# A Minibinder for a Devosia Peptidase C39 Domain-Containing Protein

The target was a peptidase C39 domain-containing protein from an unclassified Devosia, and the sequence used may represent one domain of it. Its binding site consisted mainly of loops and strands, with both polar and hydrophobic side chains.

Target sequence: MRLPFITQRPSDGGCGLYVLQMLTGKPFEDLAAMVDWRDKGSLHMAWAEMTKVLADLGLPHDGPHAVNTWDDVEGLGIVHVADDHFMLYDAANQVFYDPWEWTGPSTQSTRLPFSYVQVVPPNS

Starting minibinder, 66 residues: QSLFEKLMAAMSERTRREMRWLMRVIAGEDGGDDDDEDEAIRNAKREKARRAAAQIIARVLPEVLQ

Predicted structure:
Amino acid sequence: MRLPFITQRPSDGGCGLYVLQMLTGKPFEDLAAMVDWRDKGSLHMAWAEMTKVLADLGLPHDGPHAVNTWDDVEGLGIVHVADDHFMLYDAANQVFYDPWEWTGPSTQSTRLPFSYVQVVPPNS
Amino acid sequence: QSLFEKLMAAMSERTRREMRWLMRVIAGEDGGDDDDEDEAIRNAKREKARRAAAQIIARVLPEVLQ
């Protein structure tokens, strides 16, 4: 399955929302409305906020799980990488979906993974 | 110019951003994602960050020393 690819500028902090948009196909604004921004200084999301959105959307998920390398990611993963960034990795098809990479999905990544949540994409 | 400054200057902008973030994690200043994260999990994250930072330095150091 190929997910819609969406890029962002690194400085806006919204990579979590862009990952959720790639996963769900929902408008960015609808996903953003699901998050309580009152005490936040940026569009950055923590794992707690990411997983709450997944739960509220009824999307089965498992994690977060610590990883040492990309080979530790199973299935379709939302992956937290160095520089406090979220991206998607489809381990079954070995395709990386990184919102910071404007050239599109890739068969490789030089990002350093720290943890991931395994998800089931909608309509699968 | 210190060795540290030479190393940072030899890194790409992306690698410098990653290094700065890794150093914040090592120092305990990353603003942790989970308030009830236990100490063992936080320590493992810091150790992974130390290893990652060391690997970046090892990759860059030969370019600085030649």

All structures and binding effects described here were predicted by computation, and none was measured.

In the starting model, the binder's second helix supplied most of the interface. Its Arg14 met target Thr110, Arg17 paired with target Asp83, and Glu18 lay against target Ala82. Binder Trp21 and Leu22, together with Lys48 and Ala49 of the third helix, gathered around target Phe114.

Each candidate was made from, and compared with, the working design, meaning the best design up to that point. All replacements were in the binder.

## 1. Candidate p.Arg14Lys and p.Arg17Lys

Combining p.Arg14Lys with p.Arg17Lys was predicted to be very harmful. In helix 2, Arg14 had hydrogen-bonded to the backbone and side chain of target Thr110, while Arg17 had formed a salt bridge with target Asp83. The candidate could not be placed reliably on the target. Lysine keeps the charge but lacks arginine's branched guanidinium group, so charge alone was probably insufficient at one or both positions.

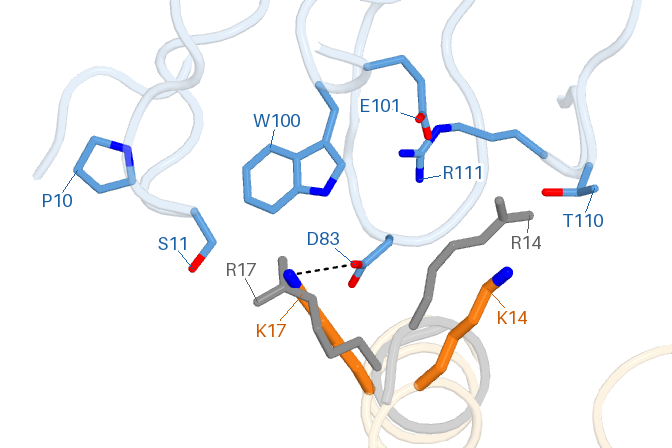
Replacements p.Arg14Lys and p.Arg17Lys, with old side chains gray, new ones orange, and target residues, including Asp83, Thr110 and Arg111, blue. The close-ups each come from a single predicted structure, whose polar contacts are dashed; the text counts only contacts that most of the models share.

## 2. Candidate p.Arg14Asn

With p.Arg14Asn alone, the design ranked far lower. Arginine had rested against target Thr110 and Arg111, whereas the asparagine variant yielded no dependable binding arrangement. Asparagine can form hydrogen bonds, but it may have been too short to reach this loop.

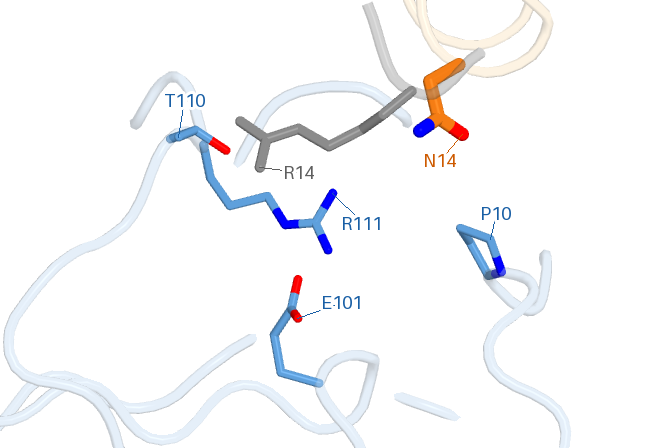
Replacement p.Arg14Asn, with target Pro10, Glu101, Thr110 and Arg111.

## 3. Candidate p.Arg17Trp and p.Asp33Phe

The pair p.Arg17Trp and p.Asp33Phe produced a large predicted loss. It removed the positive partner of target Asp83, along with a binder loop charge that had sat near the similarly negative target Asp84. The new contacts were uncertain. Losing the salt bridge may have outweighed any relief of repulsion, although the two effects were not separated.

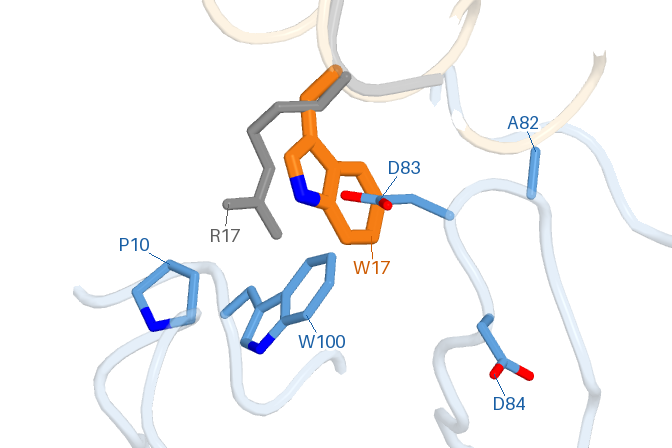
Replacement p.Arg17Trp, overlaid on the earlier design's pose, with target residues including Asp83, Asp84 and Trp100.

## 4. Candidate p.Glu18Arg

Replacement p.Glu18Arg was predicted to weaken binding greatly. Glu18, in helix 2, had lain against target Ala82, and after the charge reversal the model found no convincing fit. A longer, positive side chain may have been poorly accommodated beside binder Arg14 and Arg17.

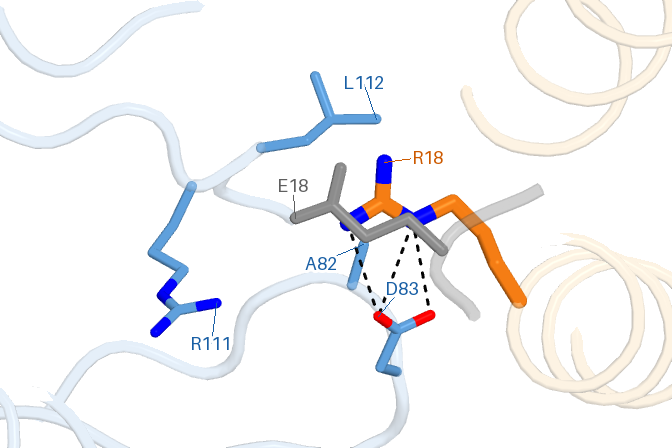
Replacement p.Glu18Arg, with target Ala82, Asp83, Arg111 and Leu112.

## 5. Candidate p.Lys48Ser

A large predicted loss followed p.Lys48Ser. From helix 3, lysine had hydrogen-bonded to the backbone of target Asn68 and leaned on target Phe114. With serine, the binder's position was unresolved. The short side chain probably could not provide both a distant hydrogen bond and a hydrocarbon surface for the ring.

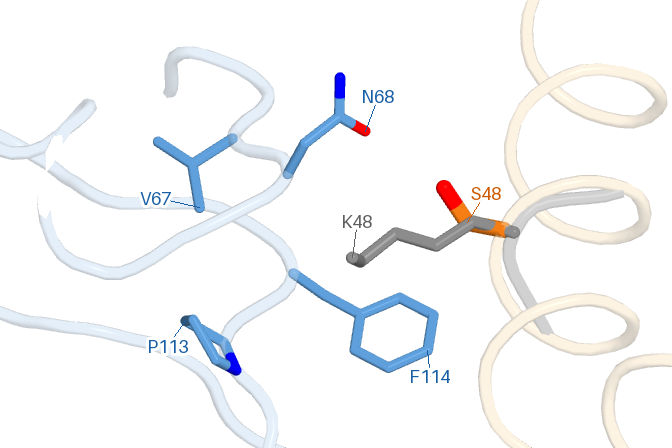
Replacement p.Lys48Ser, overlaid on the earlier design's pose, with target Val67, Asn68, Pro113 and Phe114.

## 6. Candidate p.Ile41Leu and p.Asn43Lys

Together, p.Ile41Leu and p.Asn43Lys were predicted to strengthen binding greatly, and both entered the working design. Neither of the original helix 3 residues had touched the target consistently. Leu41 now settled against target Pro64 and Ala66, while Lys43 still had no regular partner. Elsewhere, binder Asp36 gained contact with target Ala48, and binder Lys48 with target Pro113.

Leucine branches farther from the backbone than isoleucine and favors helices more, which may have suited this nonpolar patch. However, neither replacement was tried alone, so the gain belonged to the pair.

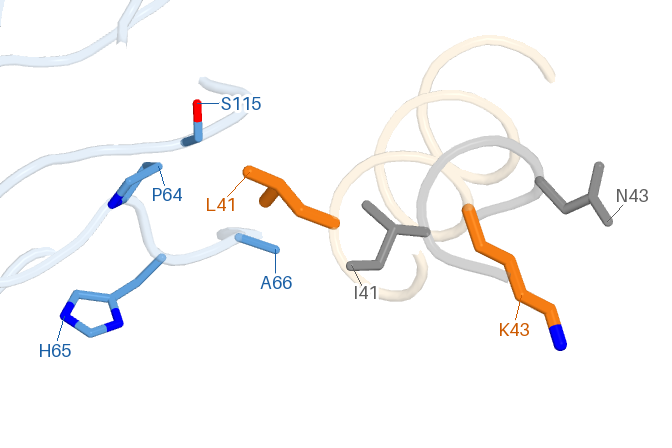
Replacements p.Ile41Leu and p.Asn43Lys, with target Pro64, His65, Ala66 and Ser115.

## 7. Candidate p.Arg17Lys

The candidate carrying p.Arg17Lys ranked lower than the new working design. Arginine had made a salt bridge with target Asp83, but lysine only grazed that residue. Since the charge was unchanged, the reach and shape of the guanidinium group appeared to matter.

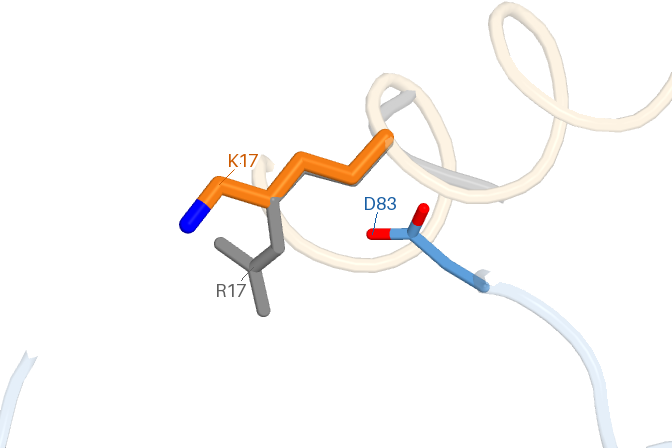
Replacement p.Arg17Lys, with target Asp83.

## 8. Candidate p.Lys45Glu and p.Lys48Ile

Introducing p.Lys45Glu with p.Lys48Ile was predicted to be very harmful. Both helix 3 lysines had lain against target Phe114, and Lys48 had hydrogen-bonded to the target backbone at Asn68 and Pro113. No trustworthy complex emerged for the candidate. Isoleucine's side chain cannot make such bonds, although the charge reversal at position 45 may also have contributed.

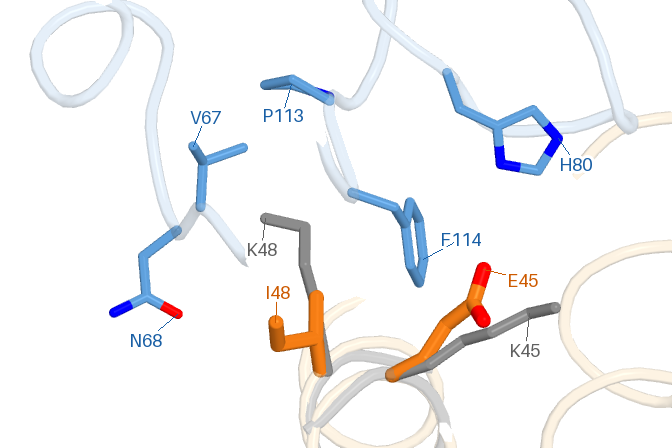
Replacements p.Lys45Glu and p.Lys48Ile, overlaid on the earlier design's pose, with target residues including Asn68, Pro113 and Phe114.

## 9. Candidate p.Asp36Gly

Replacement p.Asp36Gly was predicted to be helpful and was carried forward. The aspartate, in a binder loop, had contacted target Trp47 and Ala48 and hydrogen-bonded to the latter's backbone. Glycine merely brushed these residues and target Pro64. Binder Lys48 also lost its packing against target Pro113, though it kept the hydrogen bond.

These contacts did not explain the gain. Glycine may have let the loop adopt a more comfortable shape.

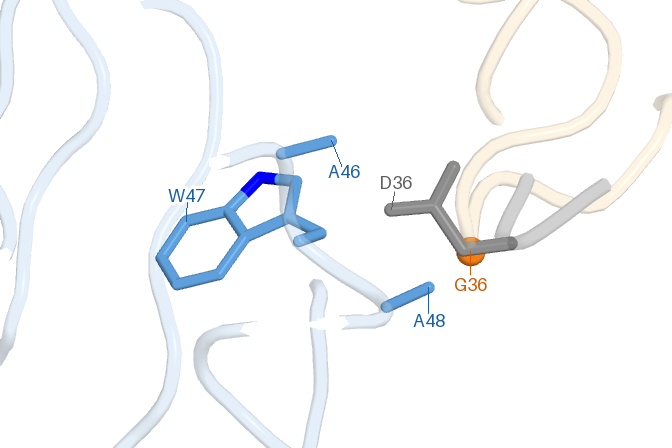
Replacement p.Asp36Gly, with target Ala46, Trp47 and Ala48.

## 10. Candidate p.Glu18Val and p.Lys48Glu

With p.Glu18Val and p.Lys48Glu, the candidate ranked far lower. Its placement was too uncertain to show what became of the contacts with target Ala82 and Phe114. A glutamate carboxylate cannot donate lysine's hydrogen bonds to the target backbone, which offered one likely cause, but the valine could have shared responsibility.

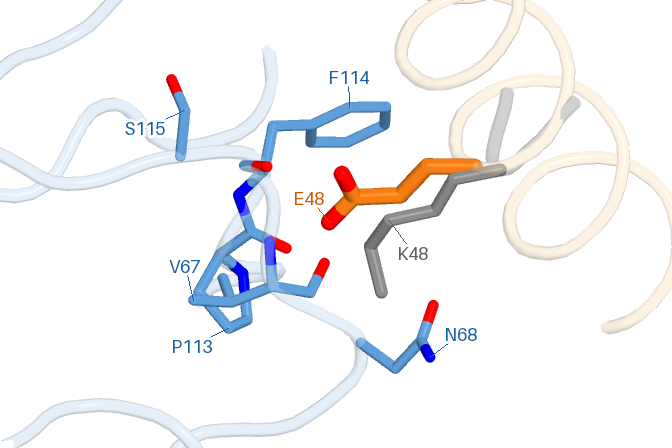
Replacement p.Lys48Glu, overlaid on the earlier design's pose, with target residues including Asn68, Pro113 and Phe114.

## 11. Candidate p.Leu22Asn and p.Lys48His

Pairing p.Leu22Asn with p.Lys48His gave a large predicted loss. The original residues had met target Phe114 from different helices, and the candidate had no well-defined bound position. Asparagine is more polar than leucine and histidine has less reach than lysine, so either could have disturbed this cluster.

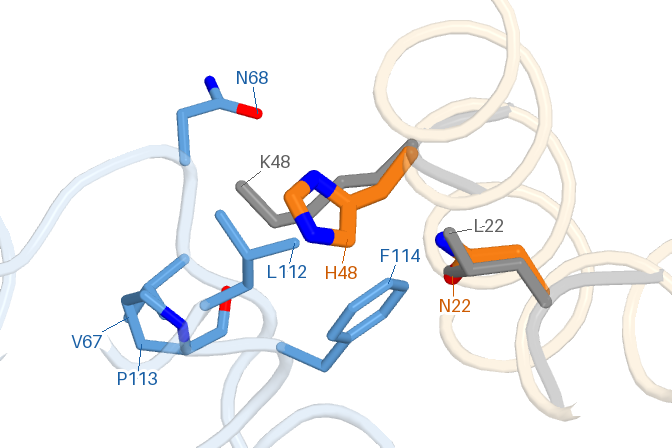
Replacements p.Leu22Asn and p.Lys48His, overlaid on the earlier design's pose, with target residues including Asn68, Pro113 and Phe114.

## 12. Candidate p.Trp21Arg

Replacement p.Trp21Arg was predicted to weaken binding sharply. From helix 2, tryptophan had spanned target His80, Ala82, Asp83, Asp84 and Phe114. Despite the nearby aspartates, arginine did not support a reliable complex, suggesting that the broad indole surface was more useful here than a positive charge.

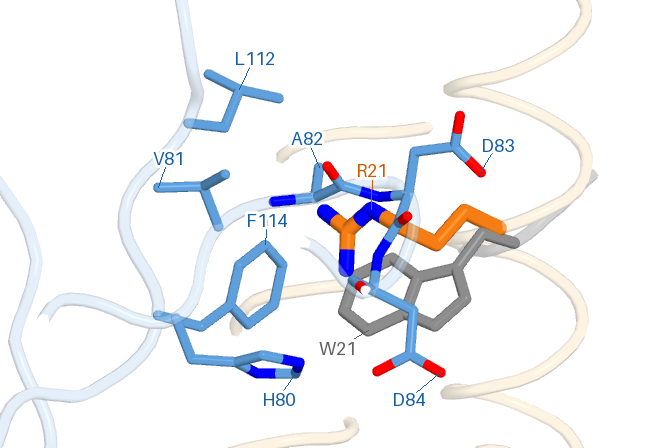
Replacement p.Trp21Arg, overlaid on the earlier design's pose, with target residues including His80, Ala82, Asp83, Asp84 and Phe114.

## 13. Candidate p.Lys48Tyr

On its own, p.Lys48Tyr was predicted to be very harmful. Lysine had run past target Phe114 to the backbone of Asn68 and Pro113, whereas tyrosine's contacts could not be established. The rigid ring probably could not follow the same path.

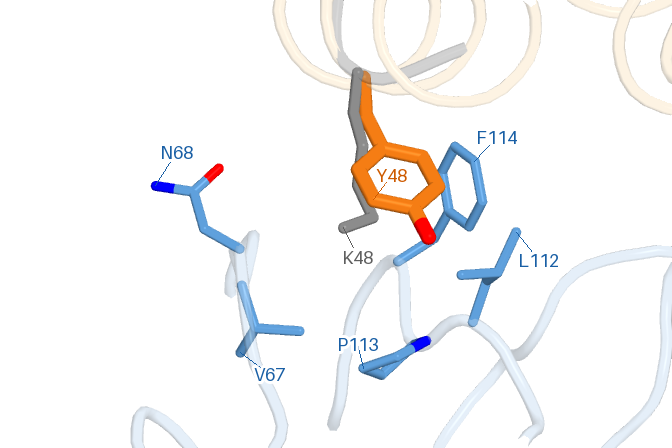
Replacement p.Lys48Tyr, overlaid on the earlier design's pose, with target residues including Asn68, Pro113 and Phe114.

## 14. Candidate p.Glu18Leu

The p.Glu18Leu candidate ranked far lower. Where glutamate had rested on target Ala82, leucine made only marginal contact with Ala82 and Asp83. Binder Arg14 also lost its packing and backbone hydrogen bond with target Thr110. Glu18, one helical turn away, may have helped orient that arginine, a role that arginine or valine at position 18 would likewise fill poorly.

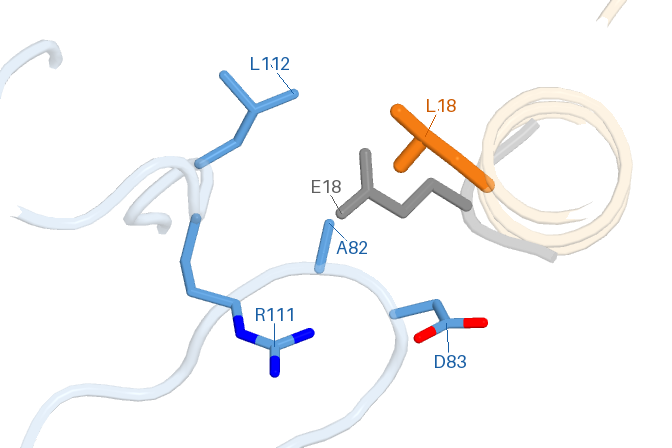
Replacement p.Glu18Leu, with target Ala82, Asp83, Arg111 and Leu112.

## 15. Candidate p.Arg14Ser

For p.Arg14Ser, the predicted loss was large. Serine kept none of arginine's steady contacts with target Thr110 and Arg111, presumably because it was too short. A new contact between binder Lys48 and target Leu112 did not compensate.

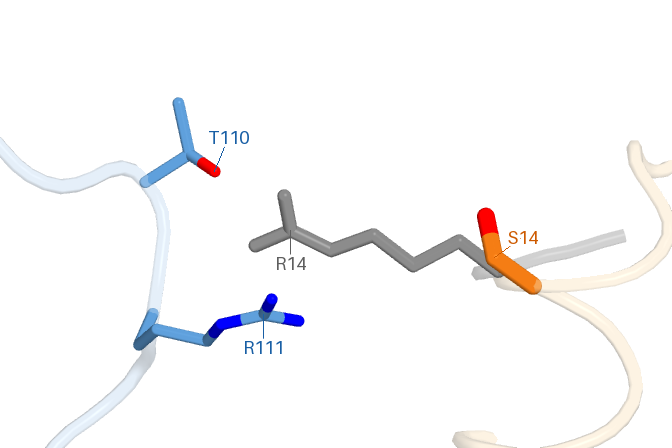
Replacement p.Arg14Ser, with target Thr110 and Arg111.

## 16. Candidate p.Lys45Ser and p.Lys48Arg

Together, p.Lys45Ser and p.Lys48Arg were predicted to weaken binding greatly. Arg48 retained the backbone hydrogen bonds to target Asn68 and Pro113 and lay against Asn68 and Phe114, but Ser45 scarcely reached Phe114. Reduced coverage of that ring was a plausible cause, although a cost from the bulkier arginine could not be excluded.

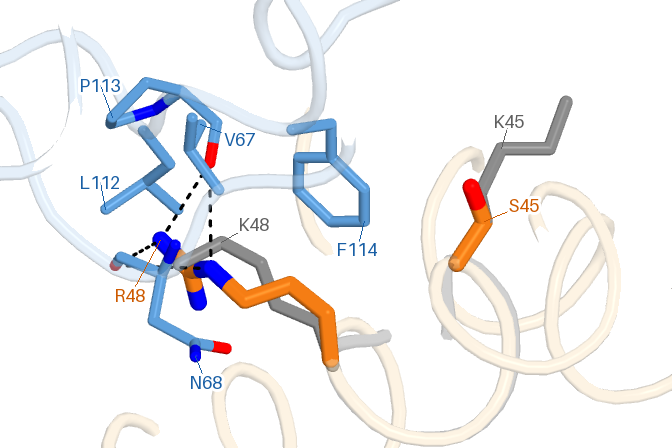
Replacements p.Lys45Ser and p.Lys48Arg, with target residues including Asn68, Pro113 and Phe114.

## 17. Candidate p.Arg14Ile

With p.Arg14Ile, the design ranked far lower. Isoleucine removed a positive charge near target Arg111, but it lost the hydrogen bonds to Thr110 and made no lasting target contact. Arginine's interactions apparently outweighed any repulsion.

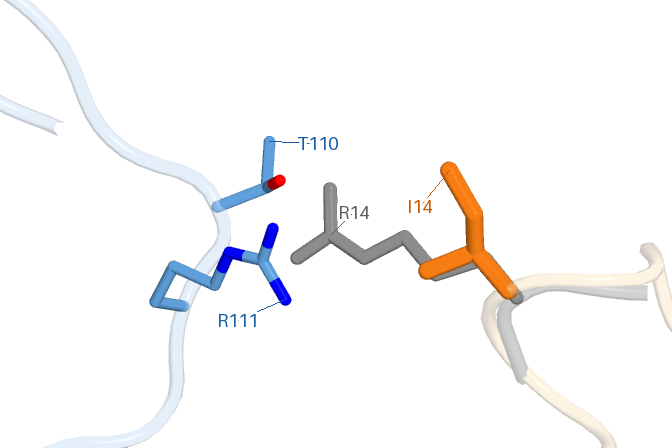
Replacement p.Arg14Ile, with target Thr110 and Arg111.

## The resulting design

Candidate 9 was the best overall. It carried p.Asp36Gly, p.Ile41Leu and p.Asn43Lys, ranked far higher than the start, and had a confidently predicted interface.

Final sequence: QSLFEKLMAAMSERTRREMRWLMRVIAGEDGGDDDGEDEALRKAKREKARRAAAQIIARVLPEVLQ

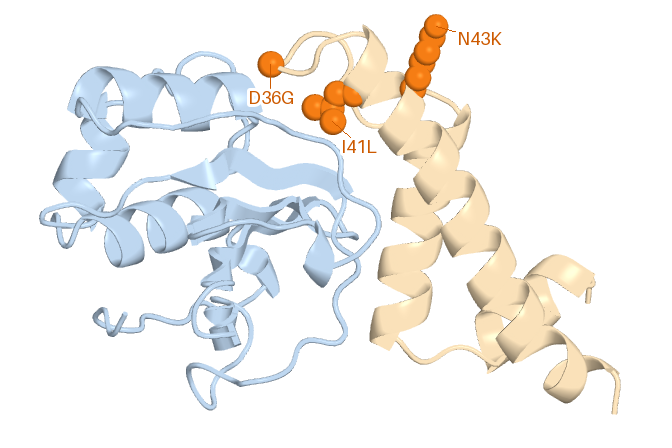
The whole final complex, with the target pale blue, the binder pale orange, and side chains differing from the start as orange spheres.

## What this target wants from a binder

On helix 2, the predictions favored arginine at position 14 for hydrogen bonds to target Thr110, and at 17 for a salt bridge with target Asp83. They also favored glutamate at 18, beside target Ala82, and a broad tryptophan ring at 21.

Around target Phe114, the preferred arrangement included binder Lys48, whose long chain covered the ring while bonding to the target backbone. Binder Leu22, Lys45 and Ala49 completed this cluster, although their individual contributions were not isolated. The predicted gains came at the edge of the starting interface: glycine at loop position 36, and the pairing of Lys43 with Leu41, which met target Pro64 and Ala66.

The predictions argued against shortening either arginine, even to lysine, making position 18 positive or hydrophobic, exchanging Trp21 for arginine, or placing a small or aromatic side chain at position 48.